# Varying a minibinder against a Candidatus Shapirobacteria toxin

The target was a toxin from Candidatus Shapirobacteria.

Target sequence: MKFEPLNFQWDEGNQNKNWQKHQVSKTESEEIFFDNYKIVINDFLHSDKEKRWILFGKTKQKRILYTVFTIRKKIIRIISARDANKKEKKLYEKKARNSKIQK

Starting minibinder: DNDDDEELAKVNPEDREAFDAQFMLMERWVFANEGGKKALKREALRMLKASKSPYARRVLTNFLKLFMGLTDAEVARQAREVQ

Predicted structure:
């Protein structure tokens, strides 16, 4: 799924959670969806009732995030967003490097 | 904070196998050519055959169904038959 116009759902259930827990702002968590080198894949563990997705992406400030989201009626609901750990960063960086080489 | 497990809320130790499987599947899928995807399918079947973790089995089964196009019956049969 490539990006048509993106809309994000923010409400009391998610609007402050990622800042409070991981110091990831709403703006940062939205930015990564526009990262040309982002990785999006199914969350195989949590996709029983509602499909969940995992996104690895870089913010404008070069922060690499791990983000879980779902799509409801073409609107993105970010469930969680945190800094990528060491192995997740290496995965992202390898993908970004390979994309620049292969174009 | 180096606690990579925080996002897994209340995941017991057996579920670490599930997270490890999910990361391995993601990493290999992202970079696989067609031969690599075939090898990954075989490895997922081997892991499913050996696993006792319900959550790891869910991850592997969902991968095989969603990315390899298998039905539930085909997943069960192919895991049983894999070398």
């Amino acid at each position: 799924m490539k990006f048509e116009p993106l809309n994000f759902q923010w409400d009391e259930g998610n609007q402050n959670k990622n800042w409070q827990k991981h110091q990831v702002s709403k703006t940062e968590s939205e930015e990564i969806f526009f990262d040309n080198y982002k990785i999006v894949i199914n969350d195989f563990l949590h996709s029983d009732k509602e499909k969940r997705w995992i996104l690895f992406g870089k913010t404008k400030q070069k922060r690499i995030l791990y983000t879980v989201f779902t799509i409801r009626k073409k609107i993105i609901r970010i469930i969680s967003a945190r800094d990528a750990n060491k192995k997740e960063k290496k995965l992202y960086e390898k993908k970004a490097r390979n994309s620049k080489i292969q174009k | 904070d180096n606690d990579d497990d925080e996002e897994l809320a209340k995941v017991n130790p057996e579920d670490r196998e599930a997270f490890d499987a999910q990361f391995m599947l993601m990493e290999r899928w992202v970079f696989a050519n067609e031969g690599g995807k075939k090898a990954l399918k075989r490895e997922a079947l081997r892991m499913l055959k050996a696993s006792k973790s319900p959550y790891a089995r869910r991850v592997l089964t969902n991968f095989l169904k969603l990315f390899m196009g298998l039905t539930d019956a085909e997943v069960a049969r192919q895991a049983r038959e894999v070398q």

All structures and binding outcomes here were predicted by a computer model, and none was measured.

## Helix 2 and the target's L91

Our model estimated that the binder change F31D diminished binding. In the parent sequence, F31 on helix 2 rested against the target's L91, K94 and K95, and with aspartate there the model could not place the binder reliably. An acid beside two lysines can look attractive, but lysine also has a long hydrocarbon stem. The ring probably used those stems and the leucine as one greasy surface.

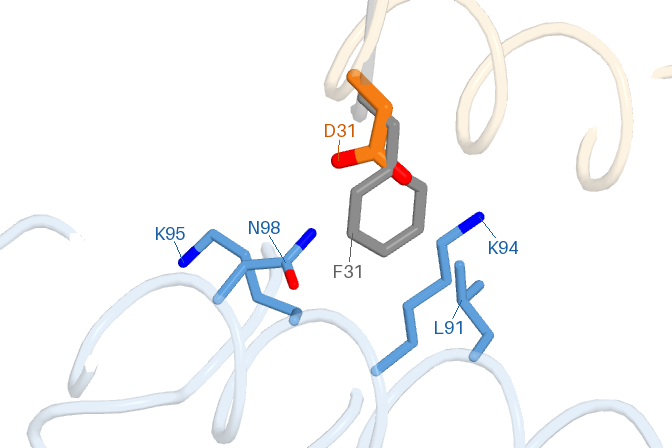
F31D laid onto the parent's pose, with the old side chain in gray, the new one in orange and the target's L91, K94, K95 and N98 in blue. Dashes in these pictures mark polar contacts in a single prediction; the discussion ignores those that don't recur across predictions.

## Helix 4 and the target's F44 loop

Binding was evaluated for N62V, which was predicted to hurt it. The binder's N62 had lain against the target's F44 and hydrogen-bonded to its backbone, whereas the mutant's position was uncertain. A valine side chain cannot make that bond, which may explain the loss.

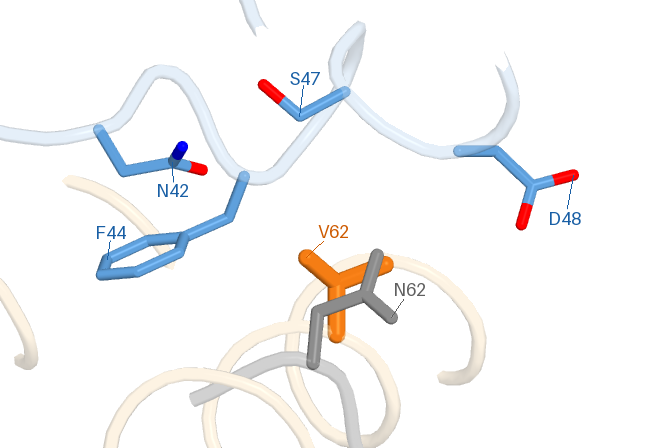
N62V with the target's N42, F44, S47 and D48.

In silico, R58V left affinity for the target about the same. The binder's R58 had formed a salt bridge with the target's D48, leaned on its L45 and hydrogen-bonded to the L45 backbone. Valine only grazed the target's F44 and L45. The arginine's contacts apparently added little net benefit, perhaps because water competes for such polar groups. With no gain from the change, the parent sequence kept R58.

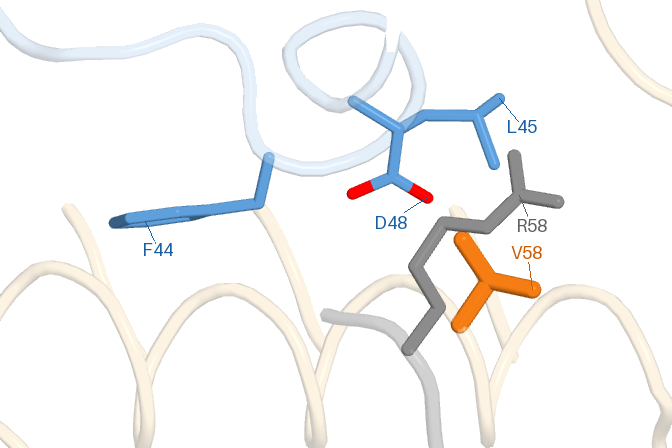
R58V with the target's F44, L45 and D48.

## The middle of helix 2

Benchmarked against the parent sequence, the F23E mutant ranked far lower for predicted binding. The binder's F23 had nestled against K87, E88 and L91 on a target helix, and the mutant had no dependable bound arrangement. Glutamate removed a broad nonpolar face and may also have been repelled by the target's E88.

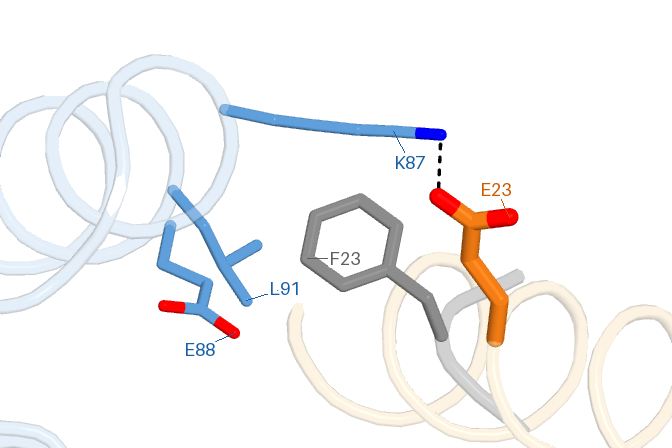
F23E with the target's K87, E88 and L91.

In the M26I mutant, the modelled interaction with the target was greatly strengthened. Methionine had touched the target's I41 and F56, while isoleucine touched only I41. The binder shifted, bringing its L66 against the target's N42 and costing its R58 the backbone hydrogen bond to the target's L45. These contacts do not readily explain so large a gain, though the stiffer, branched side chain may have seated the helix better. M26I became part of the parent sequence.

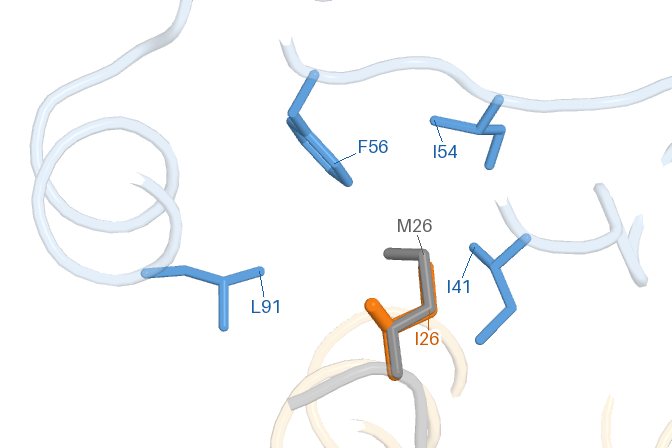
M26I with the target's I41, I54, F56 and L91.

## Helix 1 and the target's I79

Our model estimated that D4Y sharply diminished binding. The binder's D4, originally beside the target's N85, lay against the target's I79 in the new parent sequence. With tyrosine, no convincing complex emerged. The ring may have been too bulky, or the negative charge may have suited a region that includes the target's R82.

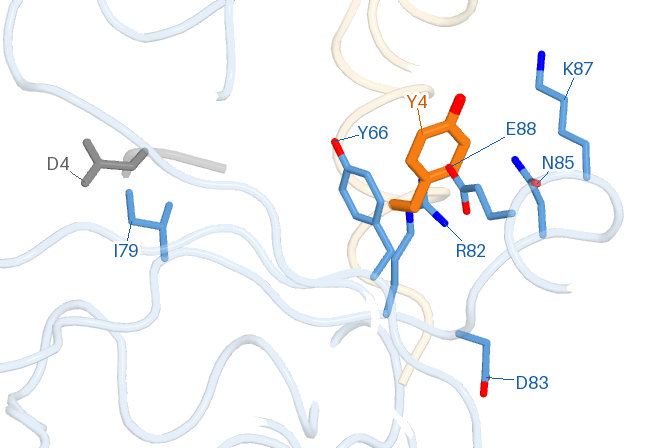
D4Y laid onto the parent's pose, with target residues including Y66, I79, R82 and N85.

## Helix 2 between the target's loop and helix

Binding was evaluated for Q22L, which hurt it badly in the prediction. The binder's Q22 had contacted the target's F44 and hydrogen-bonded to the backbone of both F44 and L45. The model could not settle on a placement for the mutant. Leucine might seem a natural partner for two hydrophobic residues, but it offers nothing to their polar backbone, which was probably what mattered here.

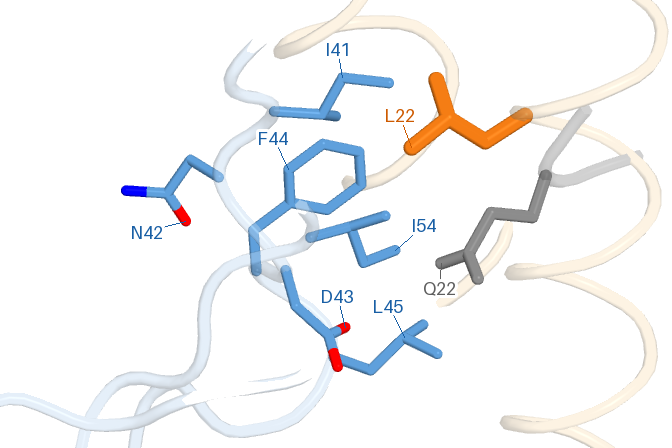
Q22L with target residues including D43, F44 and L45.

In silico, F23Q greatly lowered affinity for the target. The ring's contacts with the target's K87, E88 and L91 gave way to an uncertain complex. Since neutral glutamine fared poorly too, charge repulsion alone was an unlikely explanation for F23E. Loss of the large nonpolar surface fitted both results.

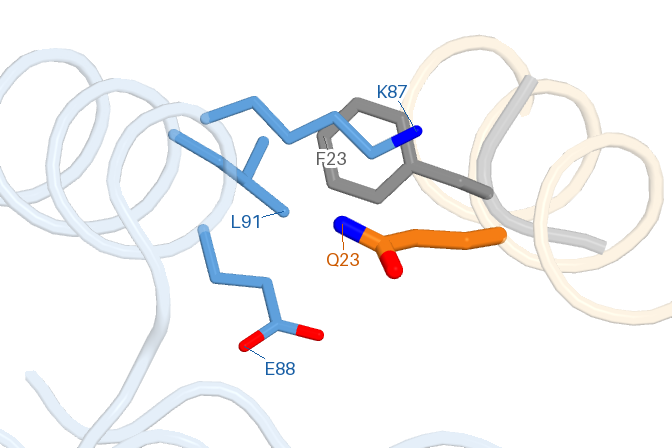
F23Q laid onto the parent's pose, with the target's K87, E88 and L91.

Benchmarked against the parent sequence, F23W ranked about equally for predicted binding. Tryptophan covered the same three target residues, supporting the idea that this site favors an aromatic face. The binder's Q22 gained a hydrogen bond to the target's D43 and the binder's V30 reached the target's I39, while the salt bridge from the binder's D20 to the target's K87 disappeared. F23 was retained.

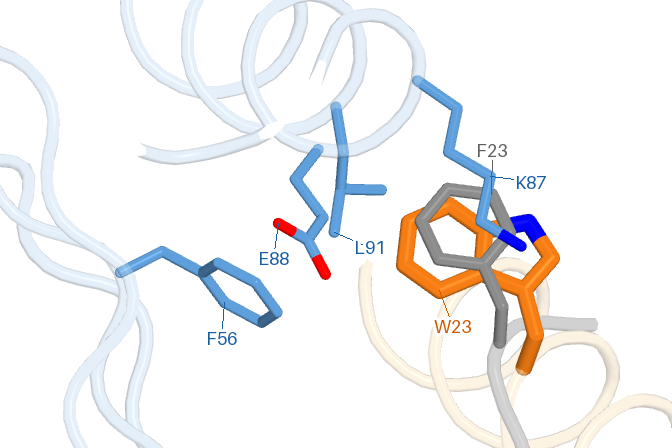
F23W with the target's F56, K87, E88 and L91.

## Around the target's L45 and L91

In the Y55F mutant, the computed interaction was severely weakened. Y55 on the binder's helix 4 had rested on the target's L45, and removing just its hydroxyl left the binding geometry in doubt. That contact does not explain the result, since phenylalanine keeps the ring and the hydroxyl had no evident hydrogen bond to the target.

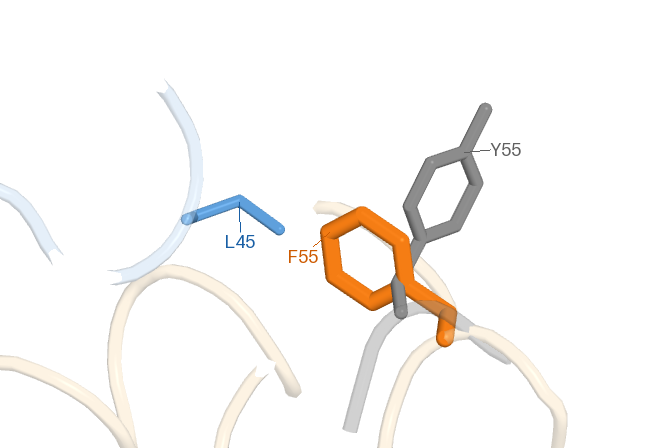
Y55F laid onto the parent's pose, with the target's L45.

Our model estimated that E27M greatly diminished binding. E27 on the binder's helix 2 had lain against the target's L91, and the mutant could not be positioned with confidence. Methionine ought to suit a leucine neighbor, so packing gives no clear reason. Possibly the acid complemented this lysine-rich target helix.

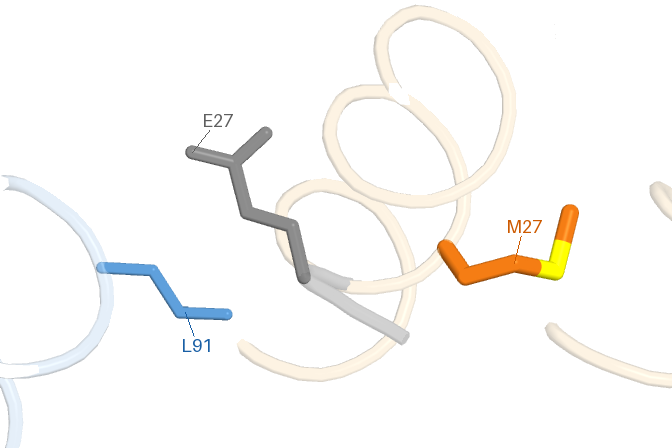
E27M laid onto the parent's pose, with the target's L91.

## Helix 4 along the target's N42 to D48

Binding was evaluated for L66Y, which was predicted to hurt it substantially. The binder's L66 had touched the target's N42 and F44, but tyrosine held no consistent contact with the target. The binder's R58 regained its hydrogen bond to the target's L45 backbone without making up the loss. The larger ring probably did not fit where leucine had.

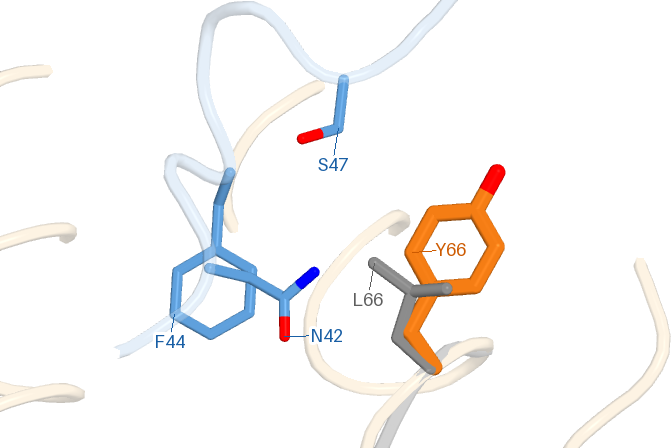
L66Y with the target's N42, F44 and S47.

In silico, R58K did not appreciably alter affinity. Lysine preserved the salt bridge to the target's D48 and the contact with its L45, and added a hydrogen bond to the L45 backbone. Together with R58V, this suggested a tolerant position. The change was not carried forward.

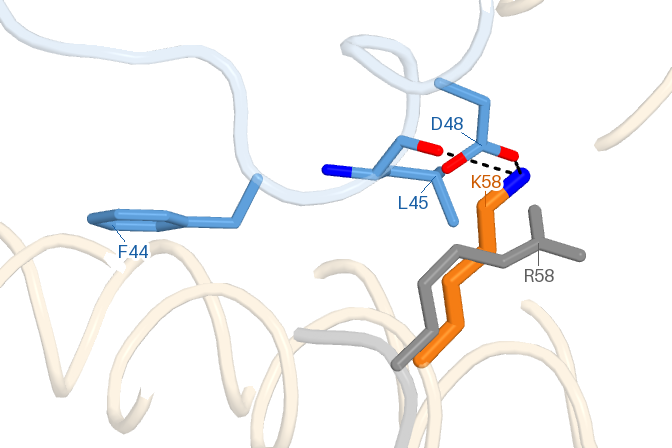
R58K with the target's F44, L45 and D48.

Benchmarked against the parent sequence, F67Q ranked higher for predicted binding. Phenylalanine had pressed against the target's I41, N42 and F44, whereas glutamine stayed against F44 and hydrogen-bonded to N42. The binder also lost its D20 salt bridge to the target's K87 and its L66 contact with the target's F44. An amide may have suited this partly polar spot better than a bulky ring. F67Q joined M26I in the parent sequence.

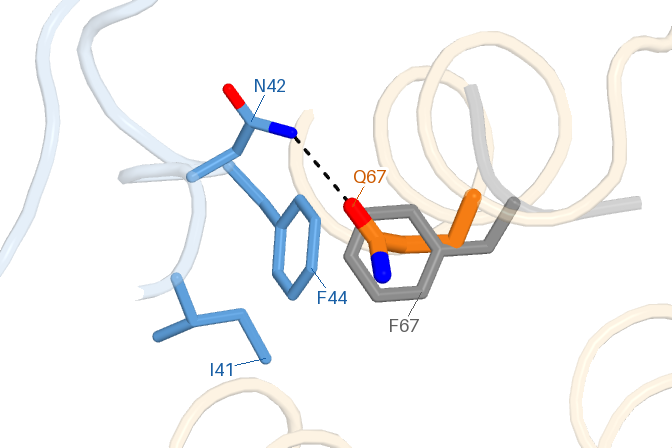
F67Q with the target's I41, N42 and F44.

In the V59E mutant, the predicted interaction was much weaker. The binder's V59 had fitted against the target's F44 and L45, but glutamate reached only L45, and the binder's R58 lost its own contact there. New contacts from the binder's Q22, V30 and Q67 did not compensate. The likely cost was placing a charge against two hydrophobic side chains, where it would be partly cut off from water.

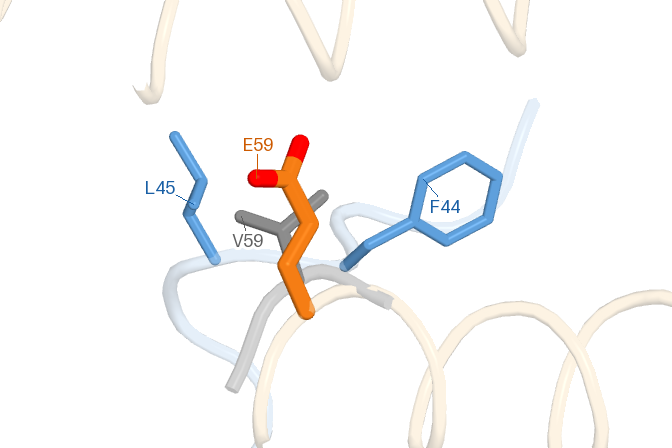
V59E with the target's F44 and L45.

## Charged positions on helices 1 and 4

Our model estimated that D5S left binding essentially unchanged. The binder's D5 had only brushed the target's K17 and K21, and serine brushed K17 alone. Such glancing contacts probably contributed little, even between opposite charges. D5 stayed.

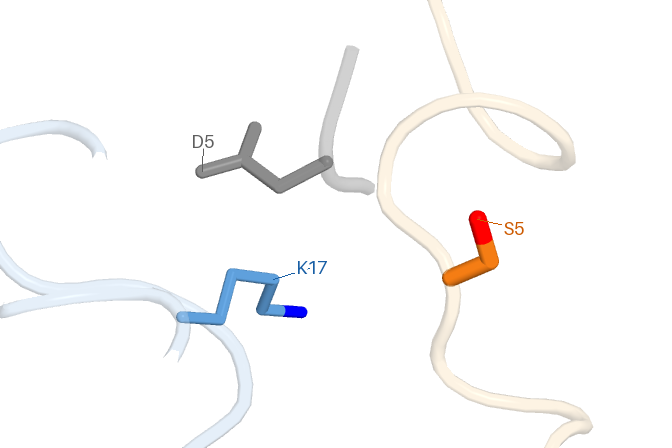
D5S with the target's K17, the old binder laid onto the new pose.

Binding was evaluated again for R58K, now alongside F67Q, and it neither helped nor hurt in the model. Lysine kept the salt bridge to the target's D48 but traded arginine's packing against L45 and D48 for a hydrogen bond to the L45 backbone. The binder's N62 moved a hydrogen bond from the target's D48 to the backbone of the target's S47. These exchanges seemed to balance, and R58 remained.

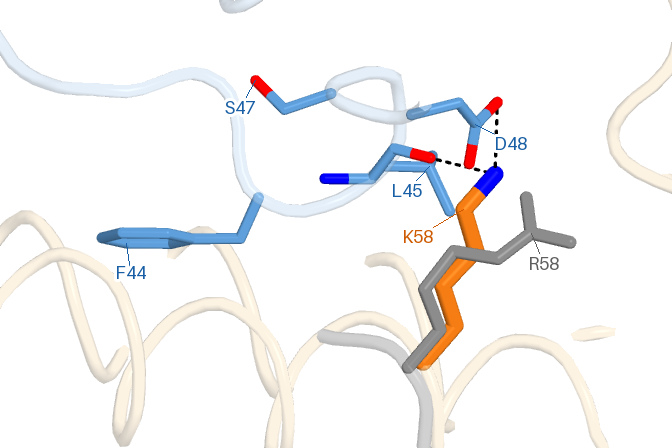
R58K with the target's F44, L45, S47 and D48.

In silico, D3E made no real difference to affinity. Neither acid held a lasting contact with the target in this comparison, so lengthening the side chain while keeping its charge presumably altered little. The parent sequence kept D3.

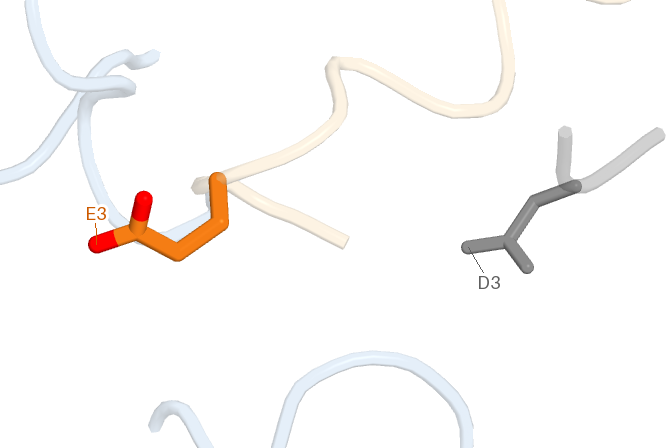
D3E, the old binder laid onto the new pose, with no target residue near enough to draw.

## The start of helix 2

Benchmarked against the parent sequence, D15L ranked higher for predicted binding. Aspartate had made no stable contact, and leucine only skimmed the target's L45. The binder shifted, however, and its N2 formed hydrogen bonds to the target's D43 and H46 and settled against H46. Meanwhile the binder's L25 left the target's F44, and the binder's Q67 lost its hydrogen bond to the target's N42. The gain may have come from this repositioning, or from removing a charge near the target's L45. D15L was kept.

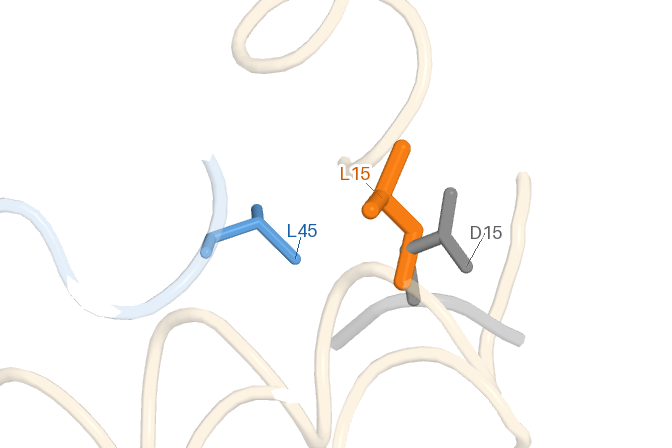
D15L with the target's L45.

## What this target wants from a binder

The best design overall was D15L/M26I/F67Q. It ranked far above the start for predicted binding, and its interface was modelled with confidence.

Final sequence: DNDDDEELAKVNPELREAFDAQFMLIERWVFANEGGKKALKREALRMLKASKSPYARRVLTNFLKLQMGLTDAEVARQAREVQ

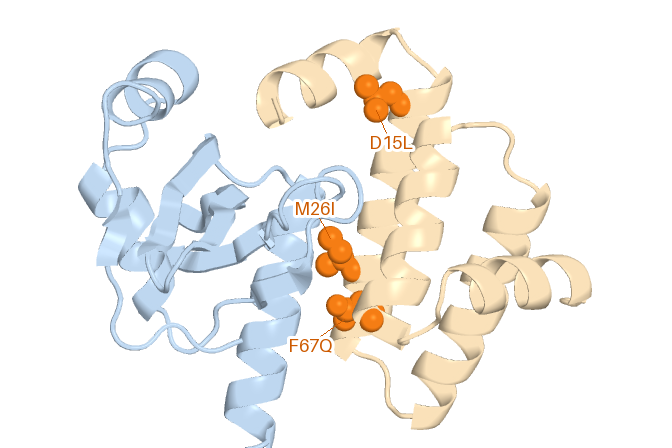
The whole final complex, with the target in pale blue, the binder in pale orange and the side chains changed by D15L/M26I/F67Q as orange spheres.

The predictions favored a binder that engages both the side chains and the backbone of the target's F44 and L45. The binder's F19, V59 and F63 supplied nonpolar cover, while the amides of its Q22 and N62 hydrogen-bonded to the backbone. Nearby on the binder, the model preferred tyrosine to phenylalanine at 55, leucine to tyrosine at 66, glutamine to phenylalanine at 67 and leucine to aspartate at 15.

On the target helix running through K87, L91 and K95, the predictions favored aromatic side chains from the binder: phenylalanine or tryptophan at 23 and phenylalanine at 31, with glutamate retained at 27. Against the target's I41, isoleucine at binder position 26 gave the largest predicted gain. Binder positions 3, 5 and 58 tolerated the changes tried.

By these predictions, a design should avoid polar replacements for its F23, acids at 31 or 59, and tyrosine at 4 or 66. It should also avoid trading its Q22, E27 or N62 for a greasy side chain merely because the target residue next door is hydrophobic.